# Shaping a nanobody against a DUF4430 domain

The target is a DUF4430 domain-containing protein from Entelegynae, and the binder is a nanobody of 113 residues.

Target sequence: MRVQYSLNIGDEKDIVHTIFLRVPGNITVFEVMQLAQDADAKYKFQGKKMREQLLIYDIAGITNDFEDGKFWLLYVGKDAESMRYTNESPDKIALQDGTHIVMWYKKAHI

Starting design: EVQLVESGGGVVQPGGSLRLSCVASRINYNPILVAWYRQTPGNQRDWLATIDFFGTTKYADSVKGRFTVSRDNAKNTVYLQMNSLRPEDTALYYCRDGVIDYWGQGTLVTVSS

Modelled complex:
Amino acid sequence: MRVQYSLNIGDEKDIVHTIFLRVPGNITVFEVMQLAQDADAKYKFQGKKMREQLLIYDIAGITNDFEDGKFWLLYVGKDAESMRYTNESPDKIALQDGTHIVMWYKKAHI
Amino acid sequence: EVQLVESGGGVVQPGGSLRLSCVASRINYNPILVAWYRQTPGNQRDWLATIDFFGTTKYADSVKGRFTVSRDNAKNTVYLQMNSLRPEDTALYYCRDGVIDYWGQGTLVTVSS
């Protein structure tokens, strides 16, 4: 199964990193993130699970910032035109062949 | 699609208390960032309080010490506890998902003797 995983940093995508992975079937977004960080330290992440829901709050030393309203936001889609934000837990999101995963560090609406 | 539904509004005397609820429509949906606002006729919506996924909060000076925002992630619910209510707290109260910029329909709070 082929997946693409990108990190977008900044509202204007000031920094973009992309990794392409061949992964086993029946794996989740969270498992892809684990494989990516094992392959390349740029994808090292921290998450916290609270009552069945996992939130990723740090990637590559860039941490969610409540005061500035900046957060790592998860997008999933089949291609760039179909990307959709989700707040579903990454360990519960099953993948299809050719899935694109984006973690985007940007300002929320507050 | 995600919908936010406010409830718990009503009529209360000055000095009274109400607890508002904001429920997300999807099972396992817990908004990362939720804010409470209120609106009186002819005015913009005023920000009151914000809470993140981990329970970190901040408040507008006008309600600090009287209002408390909290959340129960098991119930996909964010609460606004309003104490020591005043007639000027009479408004339509909204919750907002700060990430996708979604607003609920609002719940009316009336504070009058």

Residues are numbered sequentially along each chain, without an antibody numbering scheme. All structures and outcomes here are a structural model's predictions, plausible but unverified by measurement.

The starting design uses all three binding loops. In CDR1, Tyr29 rests against target Asn87, Asn30 hydrogen-bonds to target Gln53 and Asn87, and Ile32 and Leu33 meet a hydrophobic surface around target Phe71. In CDR2, Thr50, Asp52, Thr56 and Lys58 gather around Phe66 on a target helix, while Phe53 and Phe54 cover strand residues including target Met50 and Leu55. In CDR3, Val99 and Ile100 lie against target Tyr85, and Arg96, Gly98 and Asp101 engage target His109.

Each mutant is made from the running best, initially this design, and compared with it.

## 1. p.Phe53Thr and p.Gly98Glu

The mutant carrying p.Phe53Thr and p.Gly98Glu seems to have far lower predicted affinity than the running best. Phe53 ordinarily covers target Met50, Gln53 and Leu55, and Gly98 forms a backbone-to-backbone hydrogen bond with target His109. The mutant cannot be placed reliably on the target. Lost hydrophobic surface or the new negative charge could be responsible, but the pair does not separate them.

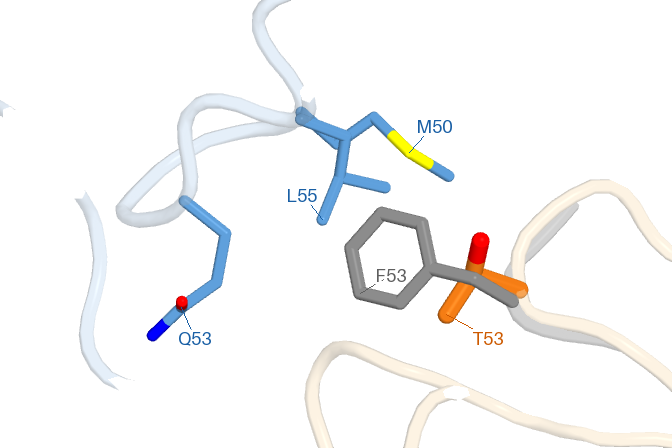
The p.Phe53Thr site with target Met50, Gln53 and Leu55, showing the old side chain in gray, the new one in orange and target residues in blue. Each close-up shows one of several predicted models, with close polar atoms joined by dashes; the description keeps to bonds found in a majority of the models.

## 2. p.Thr50Trp and p.Phe54Val

Together, p.Thr50Trp and p.Phe54Val probably impair modelled binding severely. In the running best, Thr50 sits against target Phe66 and Phe54 spans target Lys48, Met50, Leu55 and Tyr57. The mutant has no dependable bound arrangement. Tryptophan may crowd its site and valine may underfill the other, though neither is tested alone.

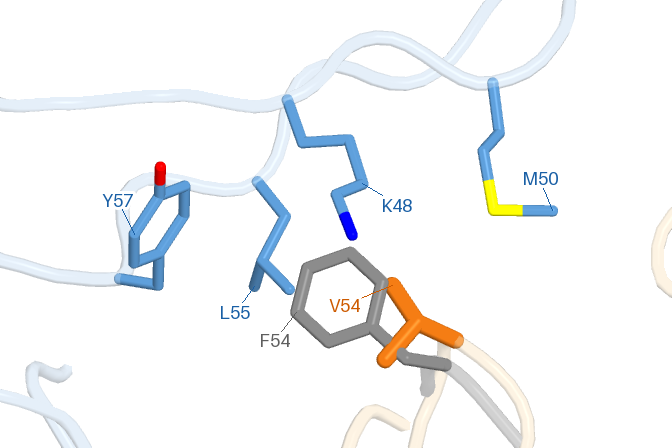
The p.Phe54Val site with target Lys48, Met50, Leu55 and Tyr57.

## 3. p.Phe54Ser and p.Thr57Gly

Placing p.Phe54Ser and p.Thr57Gly in CDR2 strongly disfavors predicted binding. Serine removes the ring that spreads across the target's strands, and glycine replaces a threonine that only grazes target Phe66. How this mutant would dock is uncertain. Glycine also allows more backbone motion, so the pair may sacrifice both contact and loop shape.

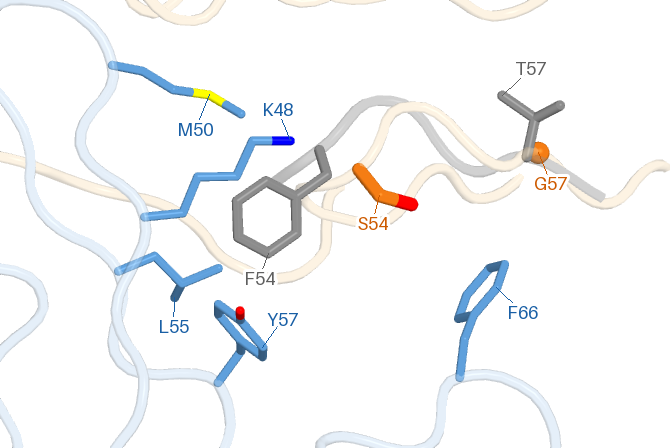
The p.Phe54Ser and p.Thr57Gly sites with target Lys48, Met50, Leu55, Tyr57 and Phe66.

## 4. p.Phe54Ser

With p.Phe54Ser alone, computed affinity appears lower than that of the running best. Of the patch that phenylalanine covers, serine retains just a faint contact with target Met50, and binder Ile32 loses target Leu55. This patch seems to need a broad nonpolar side chain. The loss is milder than in mutant 3, suggesting that p.Thr57Gly adds its own cost there.

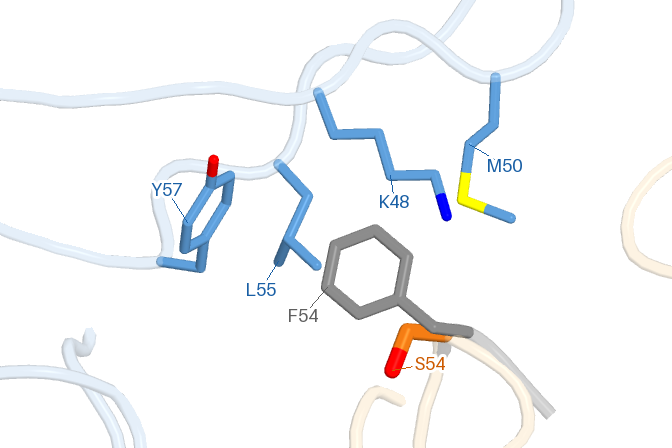
The p.Phe54Ser site with target Lys48, Met50, Leu55 and Tyr57.

## 5. p.Arg26Lys

The replacement p.Arg26Lys probably makes little difference to predicted binding. Arg26 of CDR1 only brushes target Glu88, and lysine keeps the positive charge but finds no lasting partner. So marginal a contact appears dispensable. The starting design remains the running best.

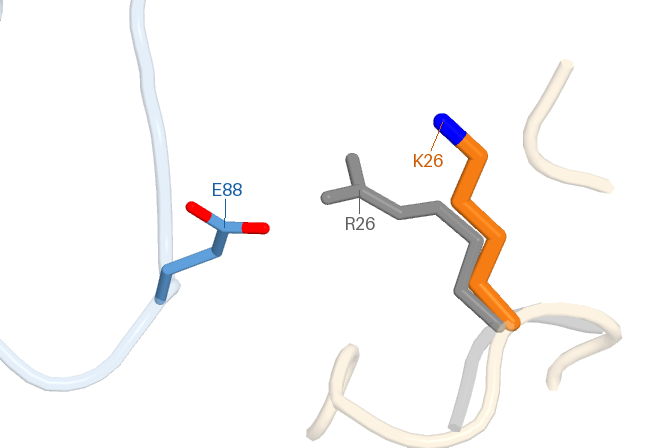
The p.Arg26Lys site with target Glu88.

## 6. p.Tyr29His

Within CDR1, p.Tyr29His favors binding in the model. Tyrosine simply rests against target Asn87, whereas His29 lies against both Asn87 and Glu88 and hydrogen-bonds to Asn87 through its backbone. The smaller polar ring plausibly lets the loop settle closer to this polar edge of the target. His29 is carried forward.

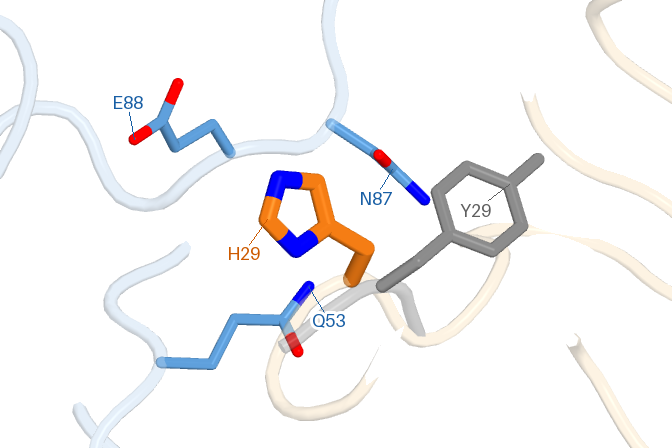
The p.Tyr29His site with target Gln53, Asn87 and Glu88.

## 7. p.Gly98Arg

Seemingly, the p.Gly98Arg mutant has higher predicted affinity than the running best. This CDR3 position keeps its backbone pairing with target His109, and the new side chain also hydrogen-bonds to the His109 backbone. Arginine is a long hydrogen-bond donor, well suited to reaching an exposed carbonyl. Elsewhere, binder Lys58 gains a salt bridge with target Glu67, which may also help. Arg98 joins His29 in the running best.

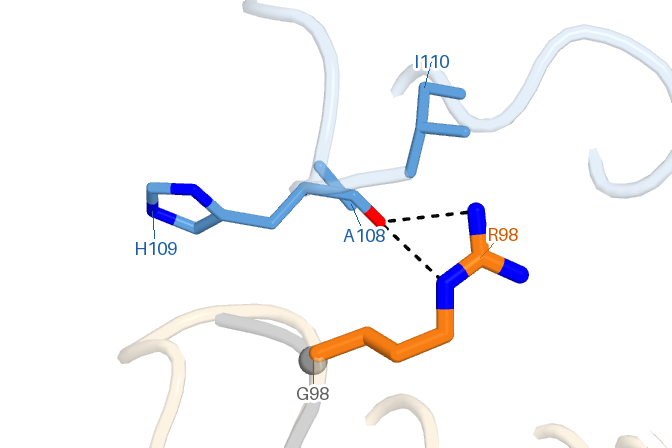
The p.Gly98Arg site with target Ala108, His109 and Ile110.

## 8. p.Val99Ala

The replacement p.Val99Ala is expected to impair binding greatly. Val99 of CDR3 nestles against target Leu73 and Tyr85, and with alanine the complex no longer takes a trustworthy shape. Removing valine's methyl branches probably leaves this hydrophobic site underfilled.

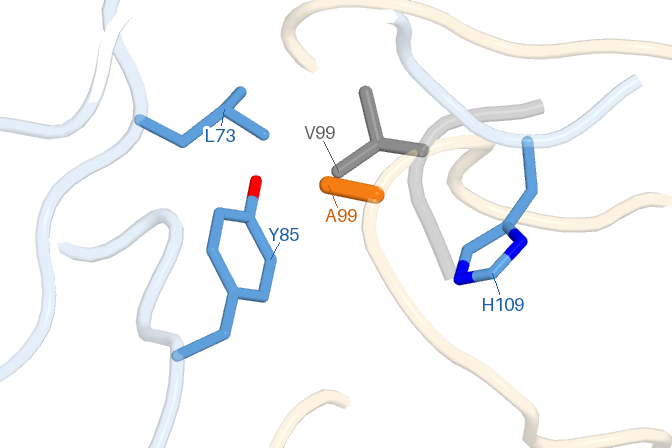
The p.Val99Ala site with target Leu73, Tyr85 and His109.

## 9. p.His29Tyr

Within CDR1, p.His29Tyr strongly disfavors modelled binding. In the running best, His29 makes backbone hydrogen bonds to target Gln53 and Asn87 and lies against Glu88. Tyrosine keeps only the packing against Asn87, and binder Asn30 loses its backbone bond to target Gln53. This reversal agrees with mutant 6: the larger ring seems to keep the loop's backbone from its partners.

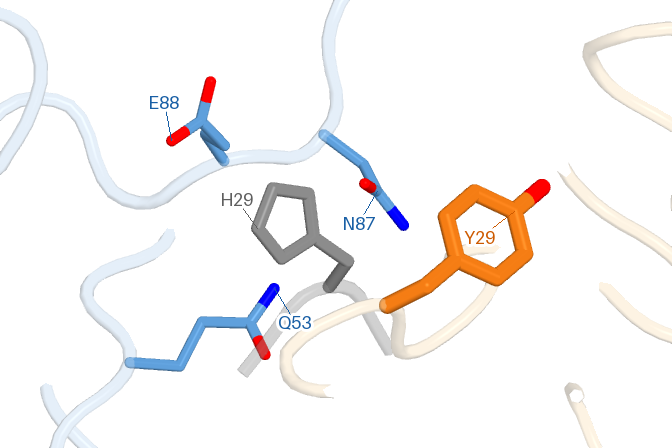
The p.His29Tyr site with target Gln53, Asn87 and Glu88.

## 10. p.His29Tyr and p.Arg98Ala

With p.His29Tyr and p.Arg98Ala, computed affinity appears far below that of the running best. CDR1 loses the same contacts as in mutant 9. Ala98 preserves the backbone pairing with target His109 but cannot supply arginine's side-chain bond, and binder Arg96 loses a hydrogen bond to the backbone of target Ile110. Since tyrosine alone causes a large predicted loss, alanine's share is unclear.

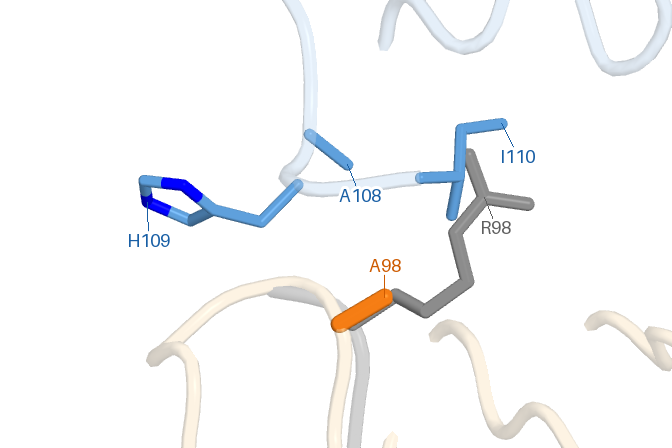
The p.Arg98Ala site with target Ala108, His109 and Ile110.

## 11. p.Thr56Ile

The replacement p.Thr56Ile probably weakens predicted binding by a wide margin. Both threonine and isoleucine at this CDR2 position lie against target Phe66, so the contacts do not explain the result. Adding hydrophobic bulk beside an aromatic ring does not automatically help.

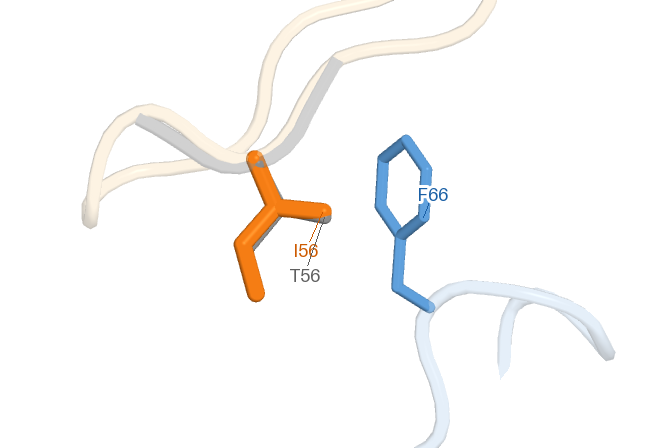
The p.Thr56Ile site with target Phe66.

## 12. p.Asn30Ser

Within CDR1, p.Asn30Ser disfavors computed binding. Serine retains the backbone hydrogen bonds to target Gln53 and Asn87 but loses the one that asparagine's side chain makes to Gln53. Binder Ile32 also slips away from target Phe71. Serine is polar too, but it is probably too short to replace the amide.

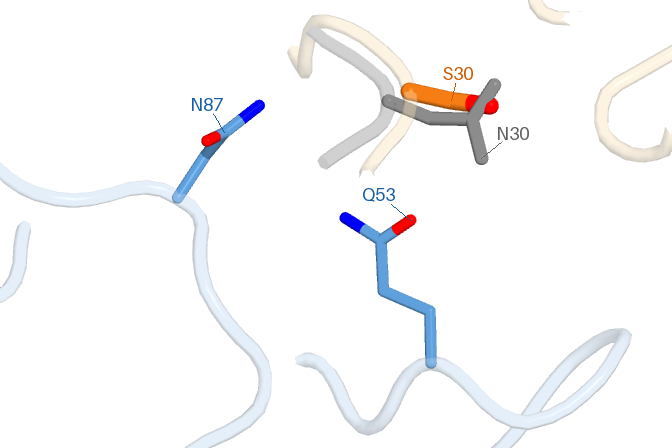
The p.Asn30Ser site with target Gln53 and Asn87.

## 13. p.Ile32Thr

Seemingly, the p.Ile32Thr mutant has much lower predicted affinity than the running best. Ile32 of CDR1 fits against target Leu55 and Phe71, whereas the threonine mutant finds no convincing position on the target. Threonine keeps the branched shape but is smaller and carries a hydroxyl, a likely mismatch for these nonpolar neighbors.

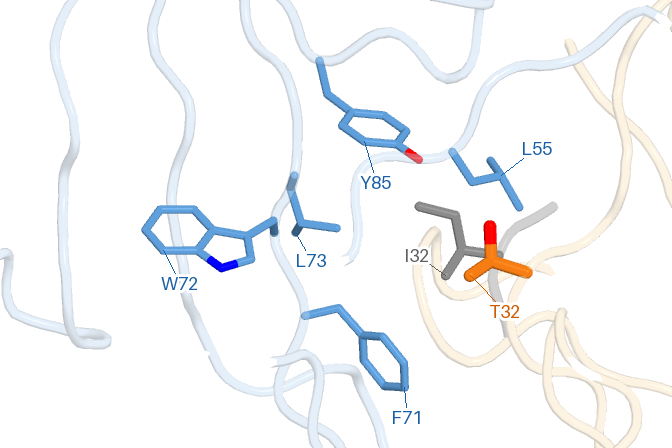
The p.Ile32Thr site with target Leu55, Phe71, Trp72, Leu73 and Tyr85.

## 14. p.Pro31Ser

The replacement p.Pro31Ser is expected to impair binding sharply. Proline and serine alike make only glancing contact with target Asn87. However, binder His29 now bonds to Asn87 through its side chain instead of its backbone. Proline restricts backbone rotation, so its value may lie in holding CDR1 in shape.

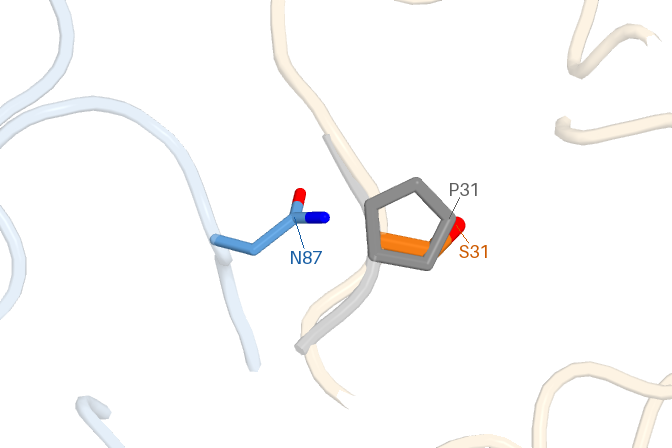
The p.Pro31Ser site with target Asn87.

## 15. p.Leu33Ala

At the end of CDR1, p.Leu33Ala strongly disfavors predicted binding. Leucine bridges target Phe66 and Phe71, while alanine reaches only Phe71. Binder Asn30 loses its backbone bond to target Asn87, and a new hydrogen bond from binder Tyr37 to the backbone of target Ile110 apparently fails to compensate. Spanning the aromatic rings seems to require leucine's length.

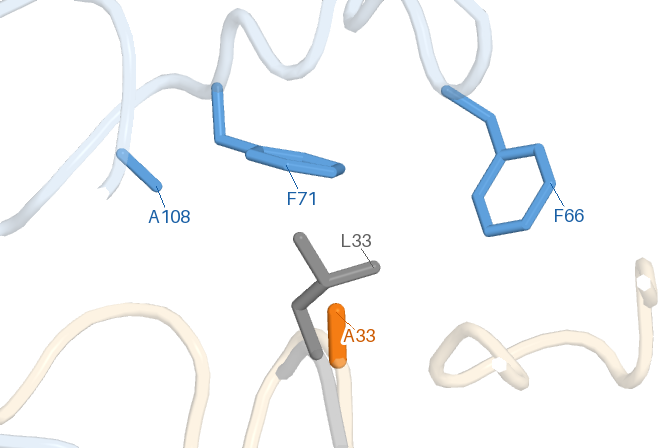
The p.Leu33Ala site with target Phe66, Phe71 and Ala108.

## 16. p.Ile100Leu

With p.Ile100Leu, modelled affinity appears lower than that of the running best. Both isomers sit against target Tyr85, so the contacts offer no explanation. Isoleucine branches closer to the backbone, which may give a better fit or a steadier CDR3.

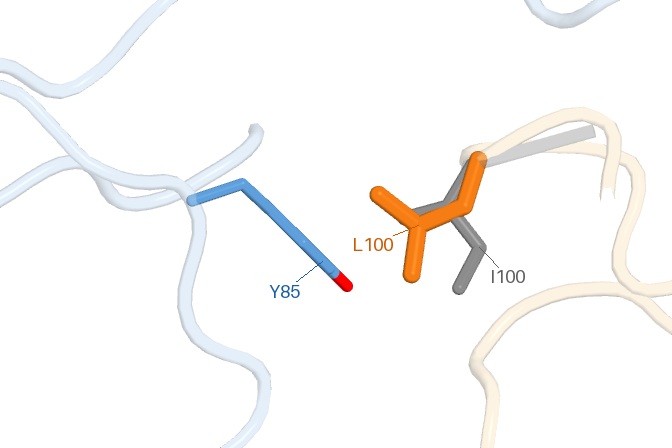
The p.Ile100Leu site with target Tyr85.

## 17. p.Ile100His

The replacement p.Ile100His probably reduces predicted binding greatly. Where isoleucine rests against target Tyr85, histidine leaves the docking of the whole binder in doubt. Taken with mutant 16, this suggests that the site prefers an aliphatic side chain to a polar ring, and isoleucine's shape in particular.

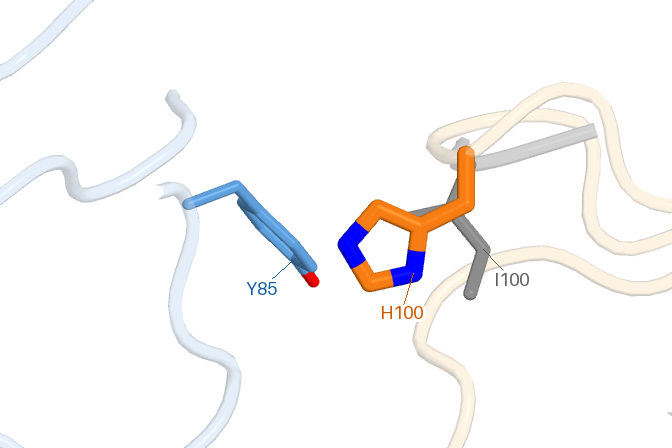
The p.Ile100His site with target Tyr85.

## 18. p.Phe53Val and p.Val99Ile

Placing p.Phe53Val in CDR2 and p.Val99Ile in CDR3 favors computed binding. Val53 keeps target Leu55 but gives up Met50 and Gln53, while Ile99 retains target Leu73 and Tyr85 with a slightly larger side chain. Binder Asp52 gains contact with target Phe71, Ile32 loses target Leu55, and Asn30 loses its backbone bond to target Gln53.

Fuller packing at position 99 would fit the result with alanine, but neither replacement can be credited separately. Both are carried forward.

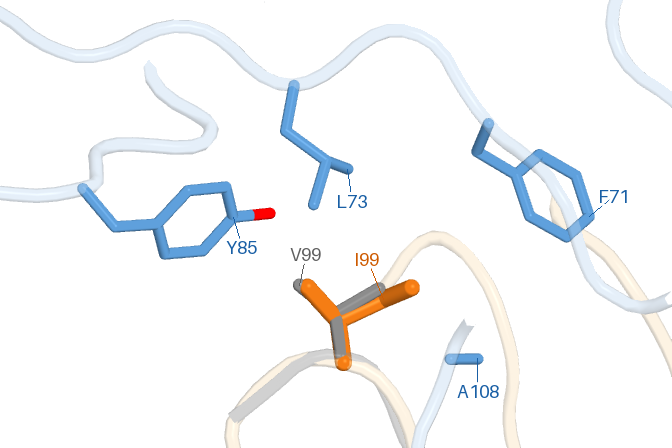
The p.Val99Ile site with target Phe71, Leu73, Tyr85 and Ala108.

## 19. p.Ile27Val

Seemingly, the p.Ile27Val mutant has about the same predicted affinity as the running best. Either residue at this CDR1 position merely skims target Asn87, so trimming the side chain probably removes little of use. The running best keeps Ile27.

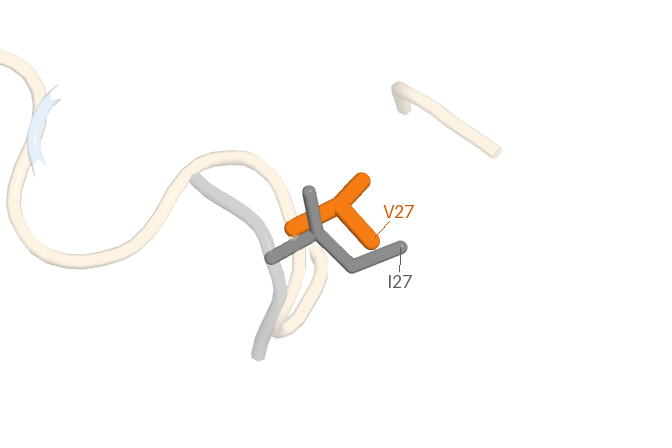
The p.Ile27Val site, with no target residue close enough to be drawn.

## The final design

The best design overall is mutant 18, which carries p.Tyr29His, p.Phe53Val, p.Gly98Arg and p.Val99Ile. Its predicted binding is far better than that of the starting design, and its interface is modelled with confidence.

Final sequence: EVQLVESGGGVVQPGGSLRLSCVASRINHNPILVAWYRQTPGNQRDWLATIDVFGTTKYADSVKGRFTVSRDNAKNTVYLQMNSLRPEDTALYYCRDRIIDYWGQGTLVTVSS

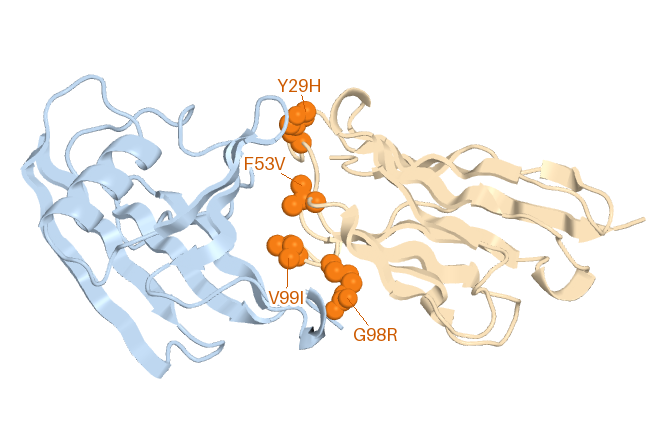
The whole final complex, with the target in pale blue, the binder in pale orange and the side chains that differ from the start as orange spheres.

## What this target wants from a binder

The predictions favor well-fitted nonpolar side chains across the target's hydrophobic surface. On the binder, that means aromatic Phe54 over target Lys48, Met50, Leu55 and Tyr57, Ile32 against target Phe71, and Leu33 between target Phe66 and Phe71. Target Leu73 and Tyr85 suit a branched aliphatic residue at binder position 99, with Ile100 also against Tyr85. Binder position 53 can be as small as valine, at least alongside Ile99.

Around this core, the predictions favor specific polar partners: His29 beside target Asn87, the Asn30 amide for target Gln53, and Arg98 for the backbone of target His109. They also favor keeping binder Pro31, probably for loop shape, and Thr56 beside target Phe66. The fringe positions 26 and 27 tolerate the conservative replacements tried.

The predictions argue against shrinking binder residues 32, 33, 54 or 99, introducing polar side chains at 32, 54 or 100, and placing tyrosine at 29. Even modest changes at 56 and 100 can lower predicted affinity while keeping the same target neighbor, so the precise fit of a side chain appears to matter as well as its general chemistry.